The target is Gene 82 protein. Its binding site combines several strands with neighboring loops, and presents hydrophobic side chains alongside arginines and histidines.

Target sequence: MTPKPIRVFVYKNLHRTHREGKPWYSVQALEGDFKGRVIHRSGHVLLAHAKGVVRPAGRDKVRRERRKVVHAGIVGELISLLPQDFVGSKIAYNPYENDTFVHANTQAPFLGADRVYLSDSGVRAA

The starting design, a 64-residue minibinder: SGYLFFRAKDLDGKPVIFSFSADESEEEIVAAFDFYLKENPDFDENDEELKEELRAFIRKVRAQ

All structures and binding outcomes here come from computer prediction, not measurement. Each step makes substitutions in the working design, the best so far, and is compared with it.

Step 1. What does V16Q do in the binder's second strand, where Val16 has no steady target contact?

Prediction: Computed affinity increases greatly, and V16Q enters the working design. Gln16 only grazes target Arg41, while binder Lys14 is no longer near target Arg16 and binder Arg7 leaves target Phe34. Less charge repulsion may help, but the contacts do not fully explain the gain.

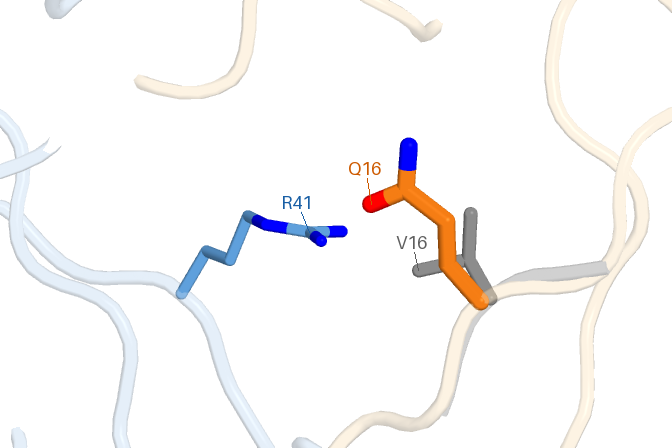
V16Q beside target Arg41, with the old side chain gray, the new one orange and the target blue. Throughout, dashed lines are the polar contacts of just the one model drawn; the discussion ignores those that don't recur across predictions.

Step 2. Binder Ile17, in the same strand, rests against target Phe34 and Ile39. How does I17N fare?

Prediction: It is computed to be strongly unfavorable and is dropped. No reliable binding arrangement emerges; a polar amide probably suits this hydrophobic patch poorly.

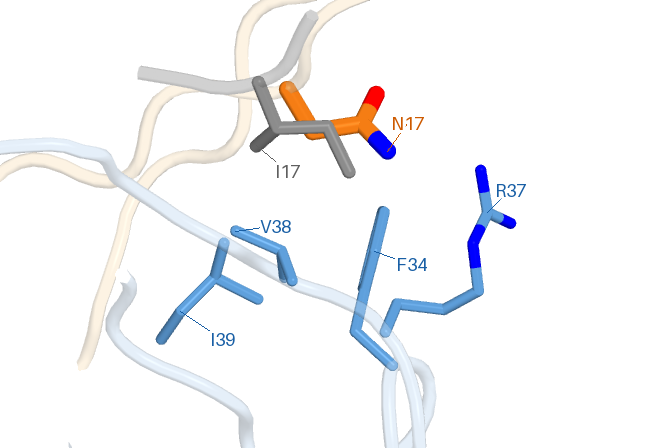
I17N overlaid on the earlier pose, with target Phe34 and Ile39.

Step 3. What follows from S19V/S21G/N40D? Binder Ser19 hydrogen-bonds to target His40 and the Ile39 backbone, Ser21 has no steady partner, and Asn40 touches target Arg19 and Trp24.

Prediction: Modelled affinity decreases sharply, so the working design stands. Although binder Asp40 and Asp42 gain salt bridges to target Arg41, Val19 loses the bond to target Ile39, and binder Tyr3 its bond to target Leu78. These losses may outweigh the gains.

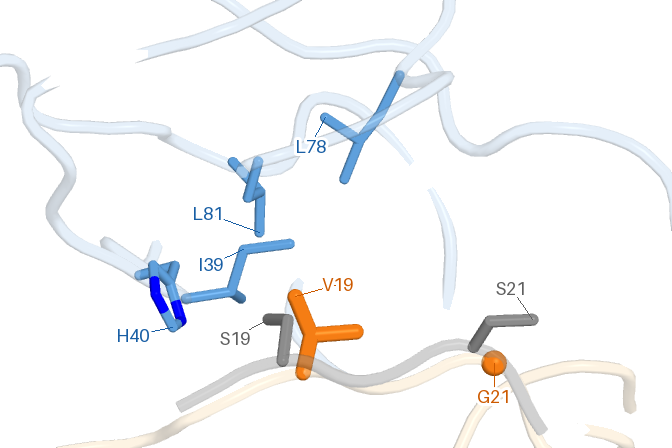
S19V and S21G, with target Ile39 and His40.

Step 4. Binder Tyr3 touches target Ile6 and Leu78, Tyr36 meets target His40, Leu81 and Leu82, and Glu45 pairs with target Arg19. What about Y3L/Y36V/E45D?

Prediction: The set is computed to be very unfavorable and is discarded. The binder's placement becomes uncertain. All three side chains shorten and may fall short of their partners, but none can be singled out.

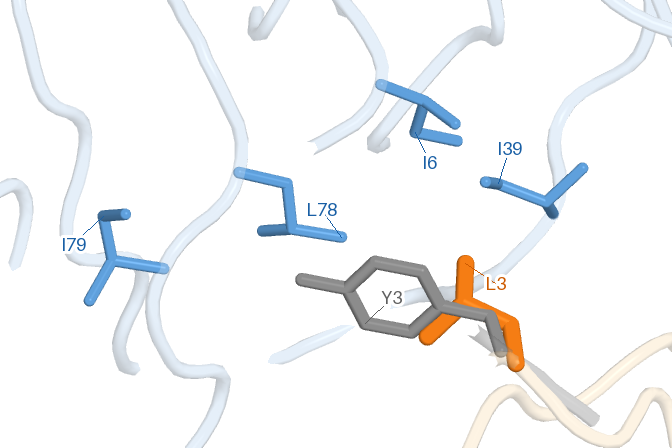
Y3L, with target Ile6, Leu78 and Ile79.

Step 5. How does I17V affect the binder position that lies against target Phe34 and Ile39?

Prediction: Expected affinity decreases steeply, and Ile17 stays. The complex cannot be modelled with confidence. Valine is hydrophobic and only one carbon smaller, which suggests that this patch needs reach as well as nonpolar character.

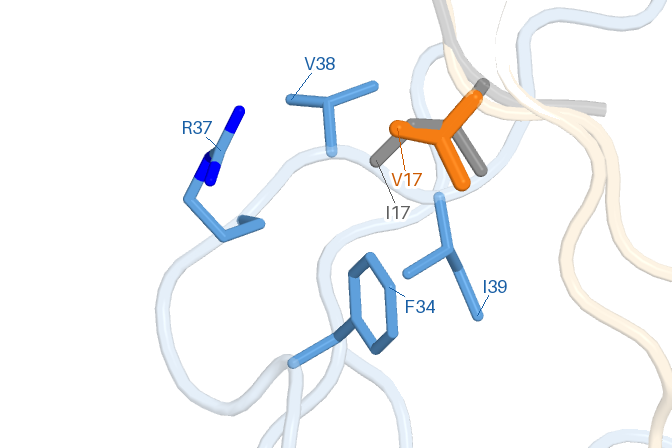
I17V overlaid on the earlier pose, near target Phe34 and Ile39.

Step 6. In the binder's first helix, Leu37 hydrogen-bonds through its backbone to target Arg19. What does L37E bring?

Prediction: A large decrease in predicted affinity rules it out. No dependable pose remains, and a backbone contact does not explain the side-chain preference. Leucine may support the binder's own fold.

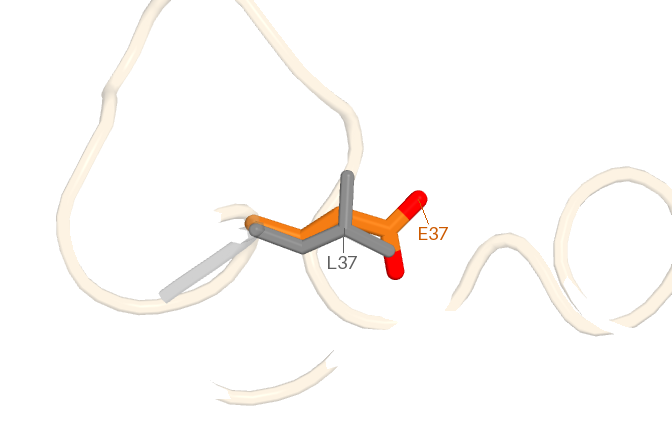
L37E overlaid on the earlier pose, with no target residue near enough to draw.

Step 7. What happens with F5I/D23Q/F35M? Binder Phe5 contacts target Phe34 and Ile39, Asp23 brushes target Pro3, and Phe35 lies against target His44, Leu82 and Pro83.

Prediction: Computed affinity decreases greatly, and none is kept. The binding mode is unresolved. Removing two aromatic rings plausibly costs packing, though the individual effects are unknown.

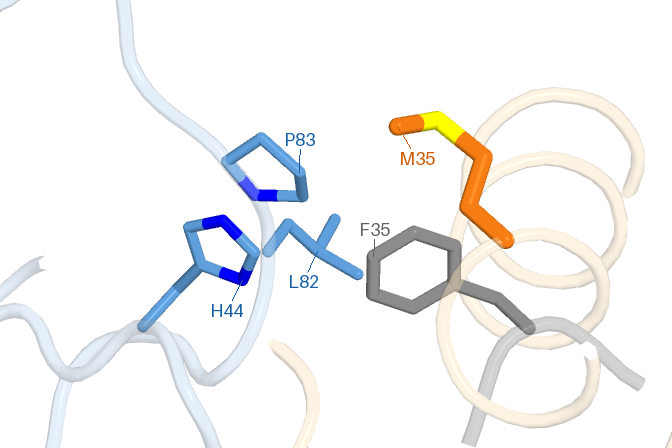
F35M, with target His44, Leu82 and Pro83.

Step 8. Tyr3, in the binder's first strand, packs against target Ile6 and Leu78 and hydrogen-bonds to the latter's backbone. How does Y3W fare?

Prediction: It is computed to be favorable and joins the working design. Trp3 gives up the hydrogen bond, keeps both packing partners and adds target Ile79. The larger ring seems to cover this hydrophobic surface better.

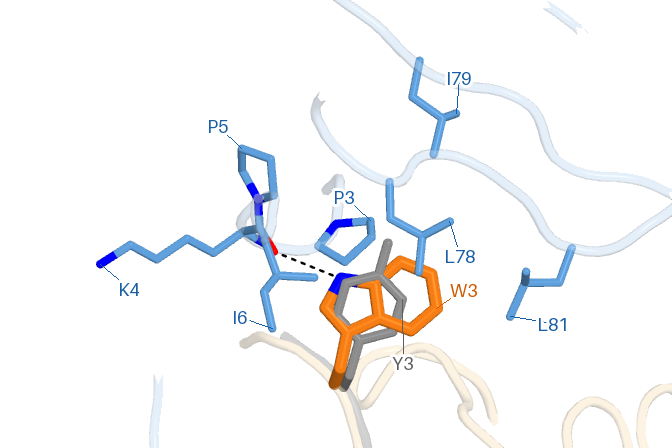
Y3W among target Ile6, Leu78 and Ile79.

Step 9. Ser19, in the binder's second strand, bonds to the target's Ile39 backbone and sits against its His40. What does S19H do?

Prediction: Modelled affinity decreases sharply, and serine remains. The variant has no trustworthy pose, perhaps because an imidazole ring is too bulky so close to the target strand.

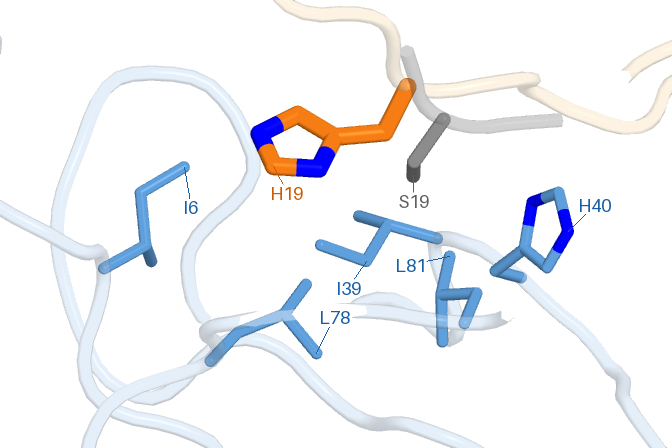
S19H, with target Ile39, His40 and Leu81.

Step 10. And S19V alone, at that same contact with target Ile39 and His40?

Prediction: This is computed to be strongly unfavorable and is set aside. Val19 keeps the contacts with target His40 but lacks a hydroxyl for the Ile39 backbone, and binder Trp3 loses target Ile79. The site appears to want a small hydrogen-bonding side chain, which could also account for step 3.

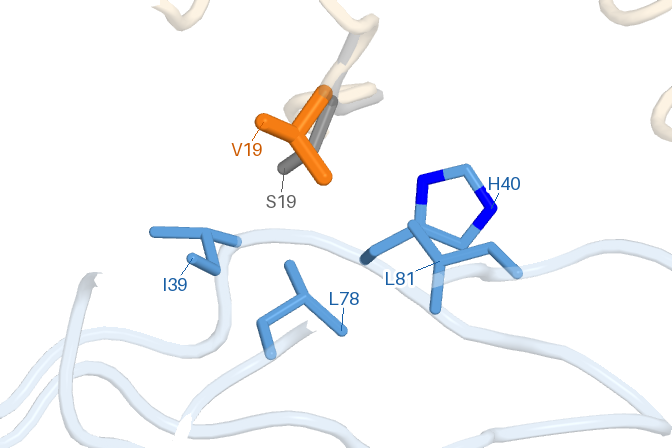
S19V beside target Ile39 and His40.

Step 11. Phe5, in the binder's first strand, rests on target Phe34 and Ile39. What comes of F5Y?

Prediction: Expected affinity decreases greatly, so Phe5 is retained. Tyr5 touches the same two residues, leaving the result unexplained by contacts. Its hydroxyl may be costly to bury.

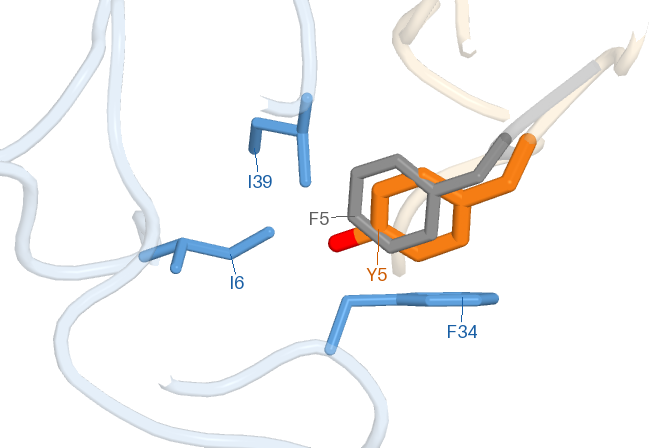
F5Y, with target Ile6, Phe34 and Ile39.

Step 12. What about F5M/Q16D/L37Y? Binder Phe5 meets target Phe34 and Ile39, Gln16 skims target Arg41, and the Leu37 backbone bonds to target Arg19.

Prediction: Together they are computed to be very unfavorable, and the working design is unchanged. New contacts cannot be assigned reliably. Losing the ring at position 5 may contribute, as may either other substitution.

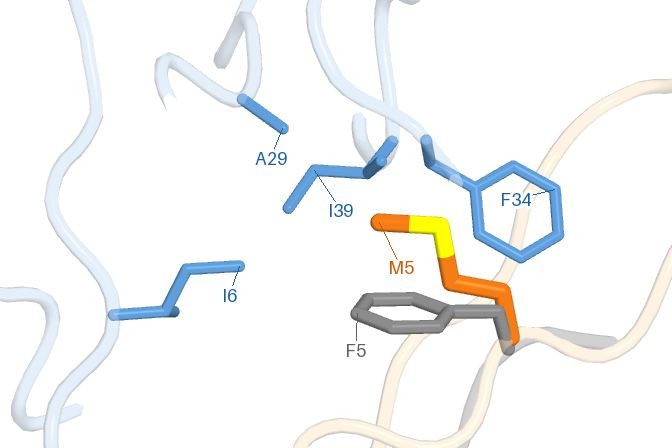
F5M overlaid on the earlier pose, with target Phe34 and Ile39.

Step 13. Binder Ser19 contacts target Ile39 and His40, Phe35 meets target His44, Leu82 and Pro83, and Asn40 touches target Arg19 and Trp24. How does S19V/F35R/N40D fare?

Prediction: Computed affinity decreases steeply, and the set is dropped. Val19 lacks the bond to target Ile39, Arg35 loses target His44, and Asp40 keeps the old partners. Binder Glu39 also loses bonds to target Ser42 and Gly43. S19V was costly alone and may suffice as an explanation.

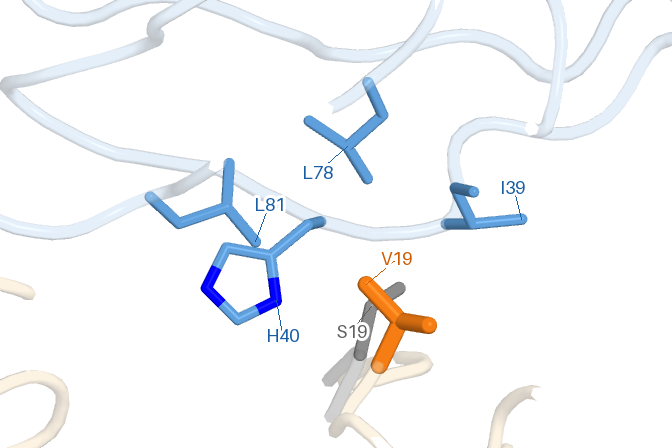
S19V, with target Ile39, His40 and Leu78.

Step 14. Asp42, in a binder loop, forms a salt bridge with target Arg16. What does D42N change?

Prediction: Modelled affinity decreases, and Asp42 stays. Asn42 makes only faint contact with that arginine, although binder Gln16 gains a hydrogen bond to target Arg41. Since the shape is nearly unchanged, the missing charge is the likely cause.

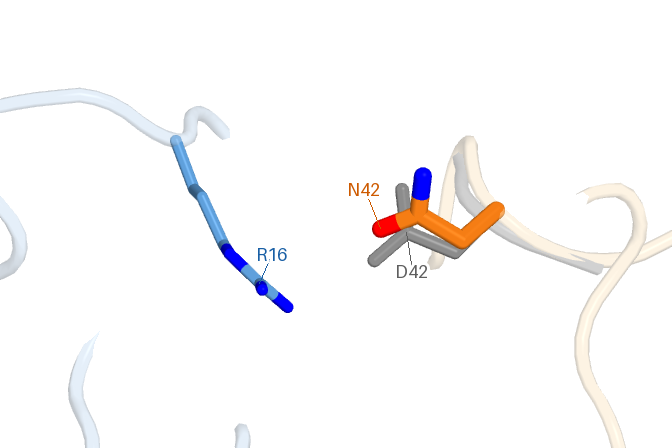
D42N beside target Arg16.

Step 15. What follows from R7V/I17S/S19N? Binder Arg7 sits near the like-charged target Arg37, Ile17 covers target Phe34 and Ile39, and Ser19 bonds to target Ile39 and His40.

Prediction: The combination is computed to be strongly unfavorable and is not adopted. No convincing complex forms in the model. Any relief of repulsion is probably outweighed by altering two positions already seen to be sensitive.

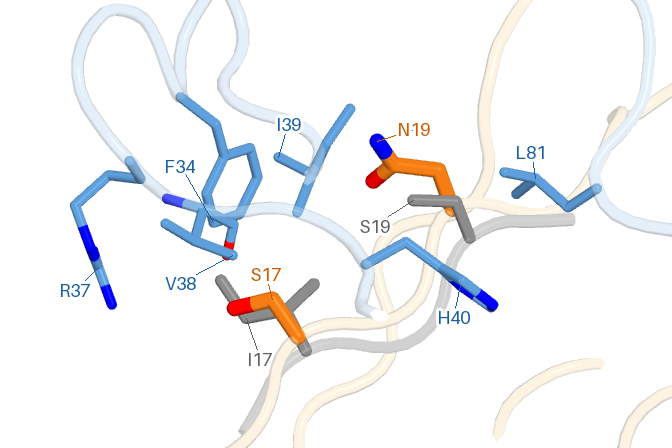
S19N and I17S overlaid on the earlier pose, with target Phe34, Ile39 and His40.

Step 16. Glu39 ends the binder's first helix, lying against target His18 and Trp24 and hydrogen-bonding to target Arg19, Ser42 and Gly43. What does E39N do?

Prediction: Expected affinity decreases sharply, so glutamate is kept. The pose becomes unreliable. Shorter, neutral asparagine probably cannot span the same network.

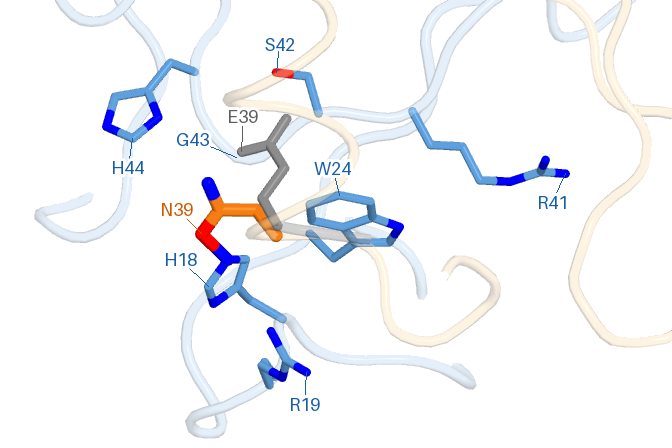
E39N among target His18, Trp24, Ser42 and Gly43.

Step 17. Binder Arg7 lies near target Arg37, Glu45 forms a salt bridge with target Arg19, and Glu49, in the second helix, has no steady target contact. What about R7E/E45P/E49K?

Prediction: Computed affinity increases, and all three enter the working design. Glu7 forms a salt bridge with target Arg37, Pro45 rests against target Arg19, and Lys49 still has no steady partner. Binder Pro41 also gains target Trp24. Turning repulsion into attraction is a plausible reason, but no variant isolates it.

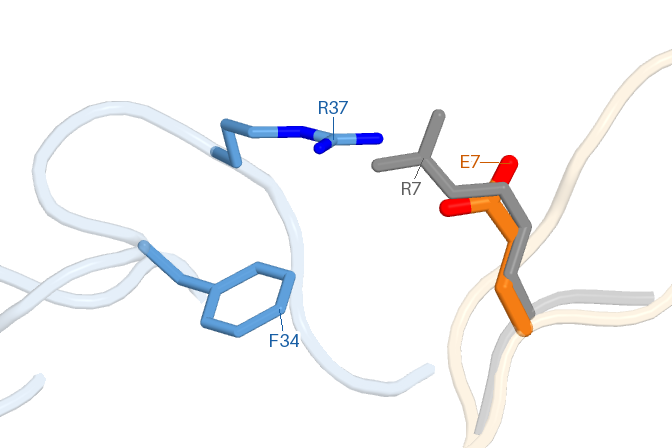
R7E, with target Phe34 and Arg37.

Step 18. How does F5L/E39R/P41I fare? Binder Phe5 contacts target Phe34 and Ile39, Glu39 bonds to target Ser42 and Gly43, and both Glu39 and Pro41 touch target His18, Arg19 and Trp24.

Prediction: It is computed to be very unfavorable and is discarded. Leu5 keeps the same partners, Arg39 loses target Ser42 and Gly43, and Ile41 shifts to target Thr17. The binder's Glu7 salt bridge and Ile17 contact with target Phe34 also vanish. These losses seem to outweigh added contacts from binder Trp3 and Tyr36.

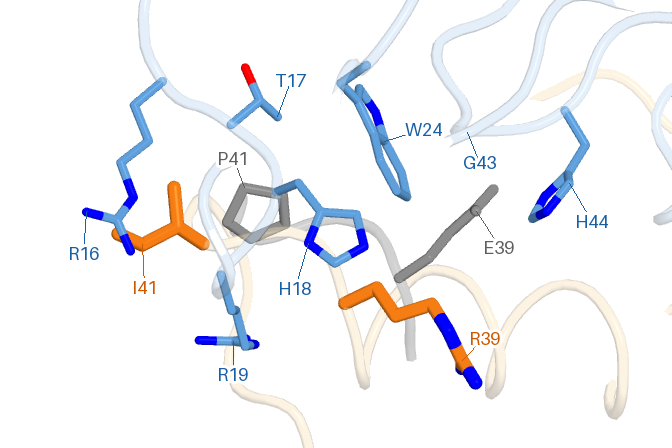
E39R and P41I, with target Thr17, His18, Arg19 and Trp24.

The best design in this ranked series carries Y3W/R7E/V16Q/E45P/E49K. Its interface is confidently modelled, and its predicted binding is far better than that of the start.

Final sequence: SGWLFFEAKDLDGKPQIFSFSADESEEEIVAAFDFYLKENPDFDPNDEKLKEELRAFIRKVRAQ

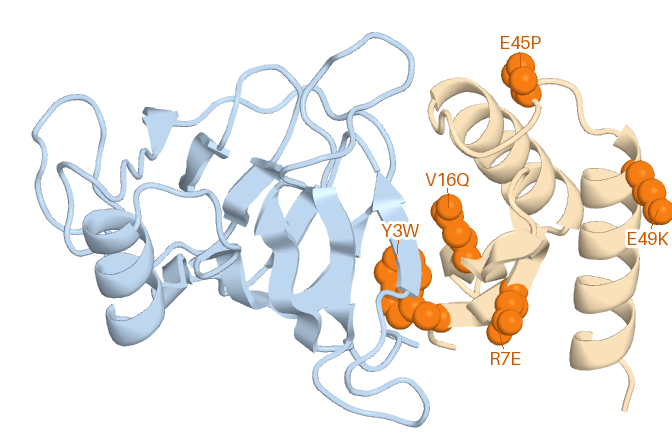
The final complex, with the target pale blue, the binder pale orange and side chains that differ from the start as orange spheres.

What does this target want from a binder? Along the binder's strands, the predictions favor closely fitted hydrophobic side chains: Trp3 against target Ile6, Leu78 and Ile79, and Phe5 and Ile17 against target Phe34 and Ile39. They also favor a small hydroxyl at binder position 19 for the target backbone, and glutamine over valine at 16, for less clear reasons.

In the binder's helix and following loop, they favor Glu39 for its hydrogen bonds, Asp42 opposite target Arg16, and leucine at 37, within a stretch whose backbone holds target Arg19. Aromatic Phe35 and Tyr36 near target Leu82 also appear useful, as does the strand residue Glu7 facing target Arg37, though these were changed only in combinations. The predictions argue against shrinking binder Ile17, adding polarity at positions 5 or 17, enlarging Ser19, putting glutamate at 37, or replacing the acids at 39 and 42 with asparagine.